Side-chain requirements for a minibinder against a DUF2764 protein

A surface that mixes charged and nonpolar side chains asks a binder to cover oily patches without stranding the charges beside them. The site considered here, on a DUF2764 domain-containing protein from the PVC group of bacteria, is of this kind, with arginines and glutamates set among leucines and valines on a largely helical face. The binder has 78 residues, with a long loop joining the first two of its three helices. All structures and outcomes below are model predictions, plausible but untested by experiment.

Target sequence: MSYYYLVASLPALVLGENPPVAPESFRFSCIGVLNESDLRDLDLILAGRADQGASEFAQSWFAADAQLRNAVARQRGTRLGVEARGYQKDHPGFSVSIEKAVTDAFAKGHPLERELTLDRTRWQLLDELTLKEPFGLPAVLAFAVKLQLATRWAQLKDEEGLKRVEDLVGKMEAQG

Starting binder: MKALKKLAKKLKKEAKKYPYDPKYGFDFDDYADSMLEYIDEVEDDDDDDDEDEVRKKILQQIRFYLNNKKNYKKRLKK

The two are predicted to dock like this:
């Protein structure tokens, strides 16, 4: 099923810049356009439950992100008791680039830069998942995940939010 | 810097309340360790760092943790 008009209407997203659309407004645009199965997958992805999705995109995205997280766990050493190699054999074509991206992320000397590098990798994986159907469901679902990622990083630039954390630290200093 | 480290240590202890969920995609315990490692590194790395920039980076790290905690709790309700 092609969603050409919906996809053509989606604004550009830039990781780290304020998204031009709120997640709720985007979902509203999908109502009445996506069929019920595709809308269910959208809601599962927005709720962080892509593993329960029916579409090839939802399952492929969950698997790629799980491989990334397993690679992160290996960089931390003993955190996971599960061998990531056996799990990663279910992800042909992503192992090498994911491993390199995680290694590069752990070369950063700053935890936010590490997380940003991991989210940039997620962004690239989402782009790759849309290549077969650039105006179909994958493009819509990739936009949904990208919107979550961009929103996560845009929320750090609010100066009032930084002041609220400084006030919390100030209260701890007065009590300590 | 002392209060920032104290808060980061408090967040590390709290991180055990948020066990890693592969569906959510953010590891509170691992991230908190990374915050404490960064703070330890900048305390050892004396004169070349801008103290205001370092403090701002640590505050941003703490805010990122807190934003993800808020989002994590929101997802648990669903």
């Amino acid at each position: 099923m092609s969603y050409y008009y919906l996809v053509a209407s989606l604004p550009a997203l830039v990781l780290g810049e304020n998204p031009p659309v709120a997640p709720e407004s985007f979902r509203f645009s999908c109502i009445g356009v996506l069929n019920e199965s595709d809308l269910r997958d959208l809601d599962l992805i927005l709720a962080g439950r892509a593993d329960q999705g029916a579409s090839e995109f939802a399952q492929s995205w969950f698997a790629a992100d799980a491989q990334l997280r397993n690679a992160v766990a290996r960089q931390r050493g003993t955190r996971l008791g599960v061998e990531a190699r056996g799990y990663q054999k279910d992800h042909p074509g992503f192992s090498v680039s994911i491993e390199k991206a995680v290694t590069d992320a752990f070369a950063k000397g700053h935890p936010l830069e590490r997380e940003l590098t991991l989210d940039r990798t997620r962004w690239q994986l989402l782009d790759e998942l849309t290549l077969k159907e650039p105006f179909g469901l994958p493009a819509v679902l990739a936009f949904a995940v990208k919107l979550q990622l961009a929103t996560r990083w845009a929320q750090l630039k609010d100066e009032e939010g930084l002041k609220r954390v400084e006030d919390l630290v100030g209260k701890m200093e007065a009590q300590g | 810097m002392k209060a920032l480290k104290k808060l980061a240590k408090k967040l590390k202890k709290e991180a055990k309340k948020y066990p890693y969920d592969p569906k959510y995609g953010f590891d509170f315990d691992d991230y908190a360790d990374s915050m404490l490692e960064y703070i330890d590194e900048v305390e050892d790395d004396d004169d070349d760092d801008d103290e205001d920039e370092v403090r701002k980076k640590i505050l941003q790290q703490i805010r990122f943790y807190l934003n993800n905690k808020k989002n994590y709790k929101k997802r648990l309700k669903k």

Each design mutates the best binder so far, called the working design, and is compared with it.

With P22L+K23N, both in the binder's loop, predicted binding is improved. Leu22 keeps the backbone hydrogen bond that proline makes to target Arg69 and also rests against that residue. Binder Lys23 lies near the like charge of target Arg49, whereas Asn23 is neutral and hydrogen-bonds to Arg69 through its backbone. Added packing and relief of repulsion may both contribute. This becomes the working design.

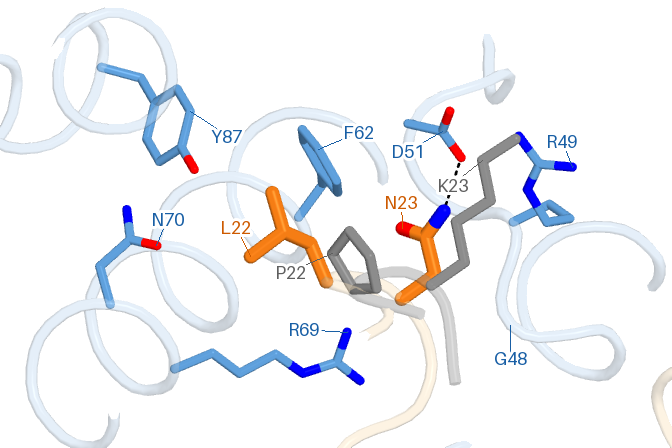
P22L+K23N near target Arg49, Arg69 and Tyr87, with old side chains in gray, new ones in orange and target residues in blue. The close-ups each come from a single predicted structure, whose polar contacts are dashed; the description keeps to bonds found in a majority of the models.

Q61Y, in helix 3, leaves predicted binding essentially unchanged. Tyrosine lies against target Pro111 and Leu112 just as glutamine does, so the larger ring appears to add little. Gln61 stays in the binder.

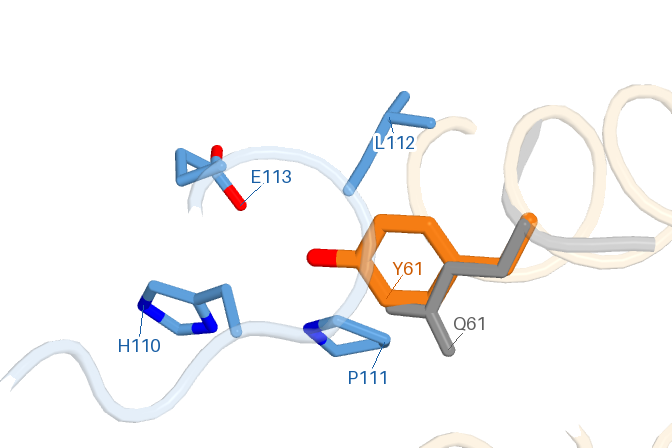
Q61Y beside target His110, Pro111 and Leu112.

G25A+N67Q is a much poorer predicted binder. In the binder's loop, Ala25 only grazes target Arg69 and Arg122, as glycine does, along with Arg152. In helix 3, the longer amide at position 67 moves from target Gln155 to Leu156. Binder Leu22 and Gln61 lose their packing against target Arg69 and Leu112, respectively, but these modest changes do not readily explain so large a drop.

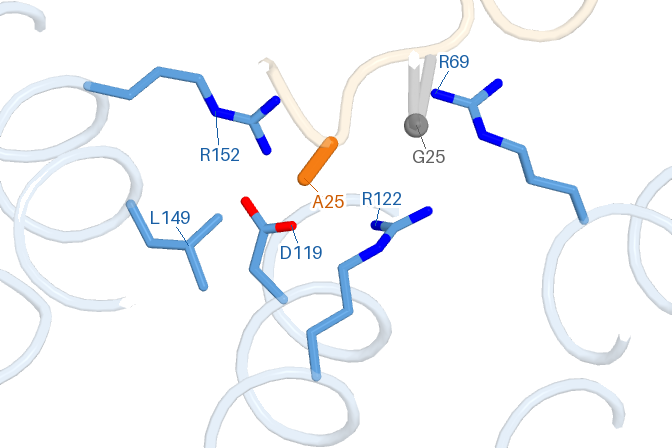
G25A among target Arg69, Arg122 and Arg152.

D21W+S34E+R55H+Q61N is expected to reduce affinity. In helix 2 of the binder, Glu34 forms a salt bridge with target Arg114, replacing serine's hydrogen bonds to Arg76 and Arg114. Binder Trp21 trades a backbone hydrogen bond to target Arg69 for packing, and the contacts of binder Leu22 and Asn23 with that arginine are also diminished. The shorter Asn61 no longer reaches target Leu112, and binder position 55 loses its already faint contacts. No single mutation can be blamed.

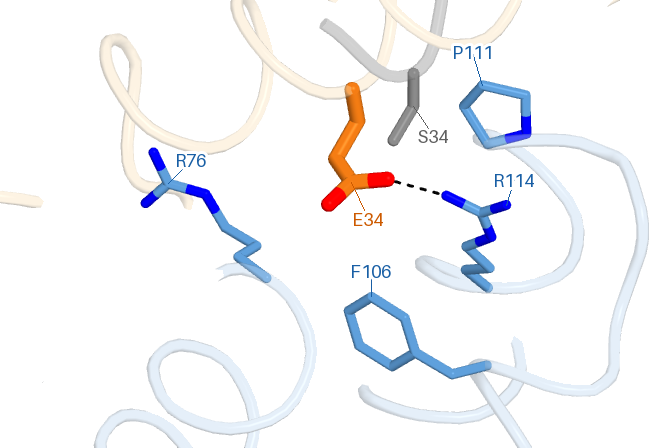
S34E near target Arg76, Pro111 and Arg114.

For Y24W+F26N, predicted affinity is far lower, and the binder has no reliable placement. In the working design's loop, Tyr24 lightly brushes target Arg69 and Arg152, while Phe26 lies against target Glu115. These rings may help shape the loop, a role their sparse target contacts would not reveal.

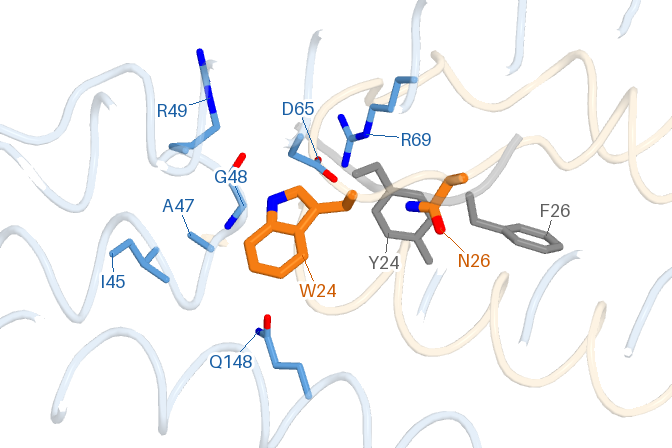
Y24W+F26N laid onto the earlier design's pose, near target Arg49, Arg69 and Gln148.

Predicted binding is about the same with L7D+D30W, although the binder shifts. Asp7 gives up leucine's contacts with target Leu168 and Met172, touches Val169 and approaches the like charge of Glu173, while its neighbors in helix 1 lose their hold. In helix 2, Trp30 exchanges a salt bridge with target Arg76 for broad packing over Val72, Arg76, Phe106 and Arg114. A gain at one site may offset a loss at the other. Neither mutation is kept.

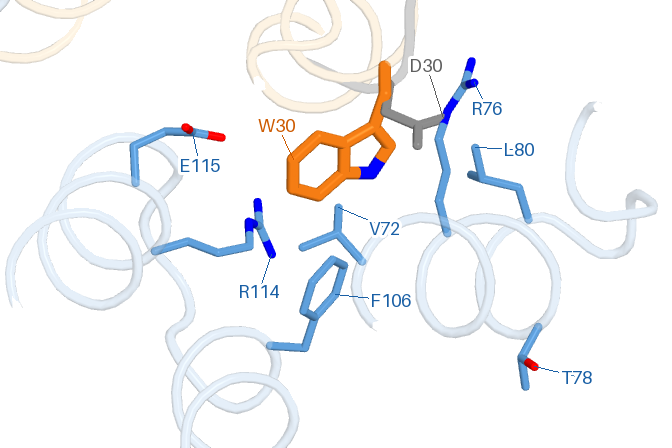
D30W beside target Val72, Arg76, Phe106 and Arg114.

S34T+N67S is a poorer predicted binder. Binder Thr34 still touches target Pro111 but, despite its hydroxyl, lacks serine's hydrogen bonds to Arg76 and Arg114. Binder Ser67 falls short of target Gln155. Crowding at position 34 and lost reach at 67 are both possible causes.

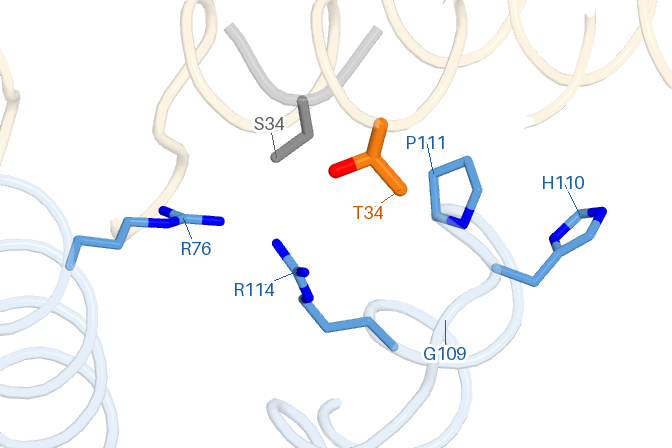
S34T near target Arg76, Pro111 and Arg114.

L4M+Y20L+L22A+Y31K makes little difference to predicted affinity, and the binder settles in a shifted position. Met4 meets target Val169 as leucine does. The smaller loop residues Leu20 and Ala22 surrender their hydrogen bonds to target Arg69 and their packing on Leu80 and Arg69, respectively. In helix 2, Lys31 leaves target Pro111 but forms a salt bridge with Glu115. This pairing, with new loop contacts to target Leu46, Gln148 and Arg152, may compensate. The working design stands.

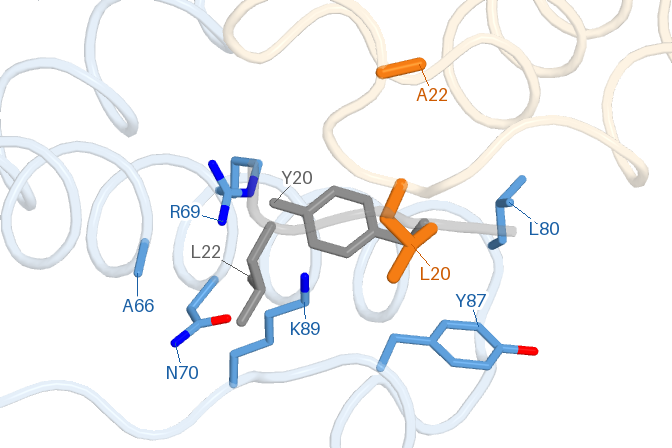
Y20L+L22A near target Arg69, Leu80 and Tyr87.

With L7P+Y31E, predicted binding is greatly reduced and no dependable complex emerges. Proline is likely to disrupt helix 1, where binder Leu7 meets target Leu168 and Met172. Binder Glu31 would put a negative charge beside target Glu115, where tyrosine packs and lysine can pair. Either could account for the loss.

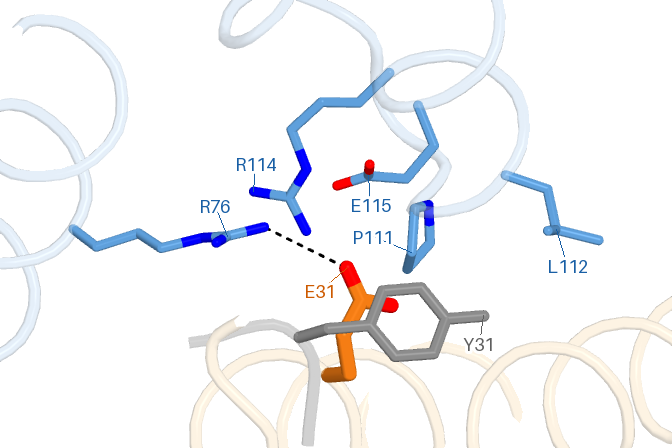
Y31E beside target Pro111 and Glu115.

R63Y, in helix 3, is expected to enhance affinity. Arginine hydrogen-bonds to the backbone of target Gln155, Leu156 and Asp158, but also lies against Leu156, Gly161, Leu162 and Val165. Tyrosine retains this packing and both touches and hydrogen-bonds to Asp158. A neutral ring with a polar tip probably suits this largely nonpolar patch better than a charge. Elsewhere, binder Tyr24 gains hydrogen bonds to target Gln148 and Arg152. R63Y joins the working design.

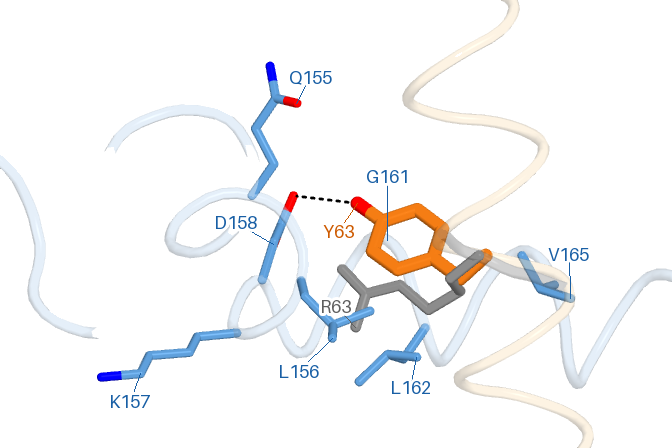
R63Y against target Leu156, Asp158, Leu162 and Val165.

Predicted affinity is much lower for A3I+D27W+Y38V+N67Y. Three of the new binder residues extend their contacts: Ile3 to target Val169, Trp27 to Arg76, Leu80 and Tyr87, and Tyr67 to Arg152 and Gln155. Binder Val38 touches target His110 and Pro111 as tyrosine does. However, binder Tyr24 loses its bonds to target Gln148 and Arg152. The contacts do not account for the size of the decline, and more contact evidently need not mean a better fit.

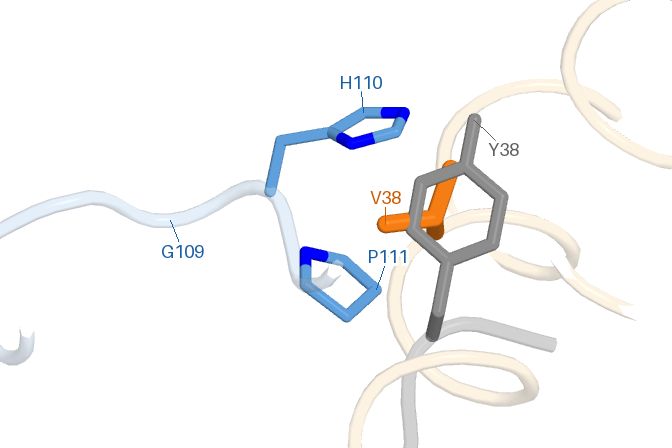
Y38V beside target His110 and Pro111.

G25D+S34G+K57L+N67I is a better predicted binder. Where glycine makes only glancing contact, binder Asp25 forms salt bridges with target Arg69 and Arg122 and a backbone hydrogen bond to Arg152. In helix 3, Leu57 and Ile67 turn marginal contacts into packing against target His110 and Gln155, respectively. Binder Gly34 gives up the hydrogen bond to target Arg114, and binder Tyr24 releases Gln148 and Arg152, so neither set of bonds seems essential. An acid among arginines is an attractive explanation, but its effect is not isolated. All four mutations are carried forward.

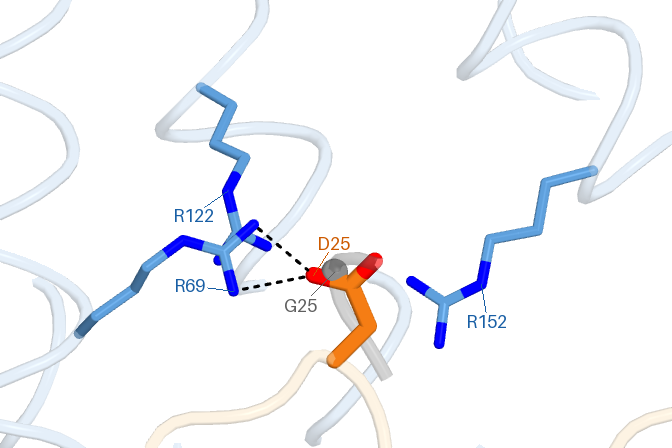
G25D among target Arg69, Arg122 and Arg152.

Q61M is expected to reduce affinity sharply. Binder Gln61 lies against target His110, Pro111 and Leu112, while methionine makes no consistent contact. Binder Asn23 and Asp30 also lose their packing against target Tyr87 and Arg79, respectively. Since tyrosine is tolerated here in an earlier design, a polar group may matter, although the contacts do not establish this.

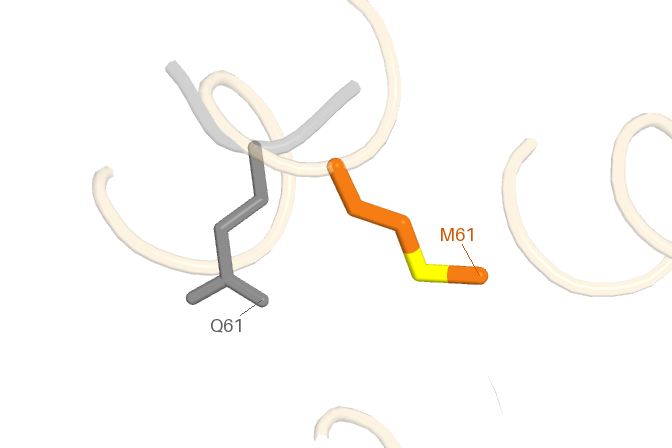
Q61M with the old binder laid onto the new pose, and no target residue close enough to be drawn.

F26S+E37L+L57A+F64H is a far poorer predicted binder, whose position on the target is uncertain. The mutations remove an aromatic loop residue, the binder's Glu37 salt bridge to target Arg79, and the leucine that covers target His110. They also put a smaller, polar ring where binder Phe64 meets target Leu112, Glu115, Trp153 and Leu156. Any of these could be costly.

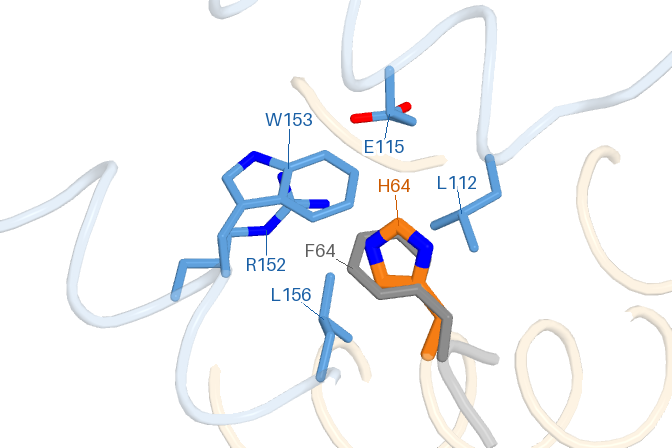
F64H near target Leu112, Glu115, Trp153 and Leu156.

Predicted binding is reduced by F26E+F64Y. Binder Tyr64 keeps the same partners as phenylalanine, though its hydroxyl may be unwelcome among them. Binder Glu26 makes no lasting contact, and backbone hydrogen bonds are lost from binder Asp25 to target Arg152 and from binder Asp30 to target Arg79. Every design that replaces Phe26 fares worse, consistent with a role in supporting the loop, but each also carries other mutations.

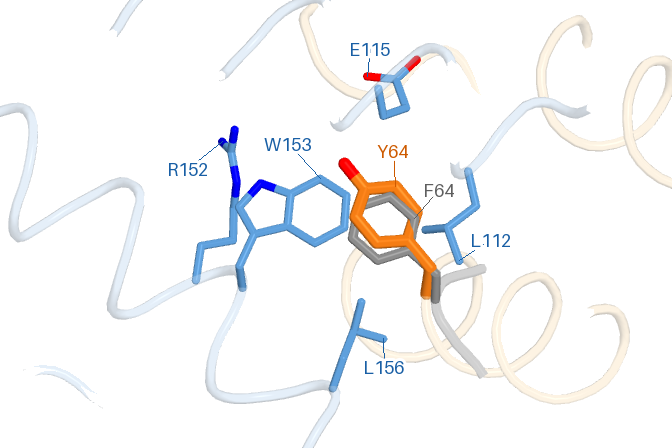
F64Y near target Leu112, Glu115, Trp153 and Leu156.

The best design overall is P22L+K23N+G25D+S34G+K57L+R63Y+N67I. Its predicted affinity is far higher than that of the starting binder, and its interface is modelled with confidence.

Final binder: MKALKKLAKKLKKEAKKYPYDLNYDFDFDDYADGMLEYIDEVEDDDDDDDEDEVRKLILQQIYFYLINKKNYKKRLKK

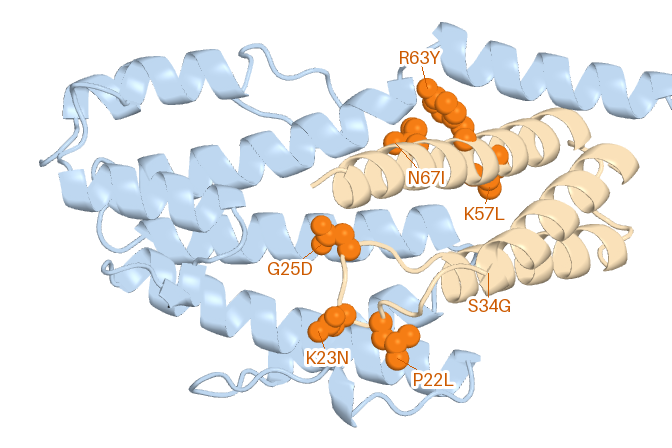
The final complex, with the target in pale blue, the binder in pale orange and side chains that differ from the start as orange spheres.

For this target, the predictions favor acidic binder residues facing the arginines: Asp25 at target Arg69 and Arg122, Asp30 at Arg76, Arg79 and Arg114, and Glu37 at Arg79. In the binder's loop they favor Leu22 against target Ala73, Val82 and Tyr87, a neutral residue at 23, and retention of Tyr24 and Phe26. Helix 3 is best served by Tyr63 on the patch around target Leu162 and Val165, Phe64 against Leu112, Trp153 and Leu156, and Gln61 beside Pro111. Nonpolar binder residues at 57 and 67 and glycine at 34 belong to the favored combination, while helix 1 lays leucines against target Leu168, Val169 and Met172.

The clearest substitution to avoid in the binder is methionine at 61. On the weaker evidence of combined mutations, the predictions also disfavor proline in helix 1, an acid at 31 facing target Glu115, side chains larger than serine at 34, and polar replacements for Phe26 or Phe64.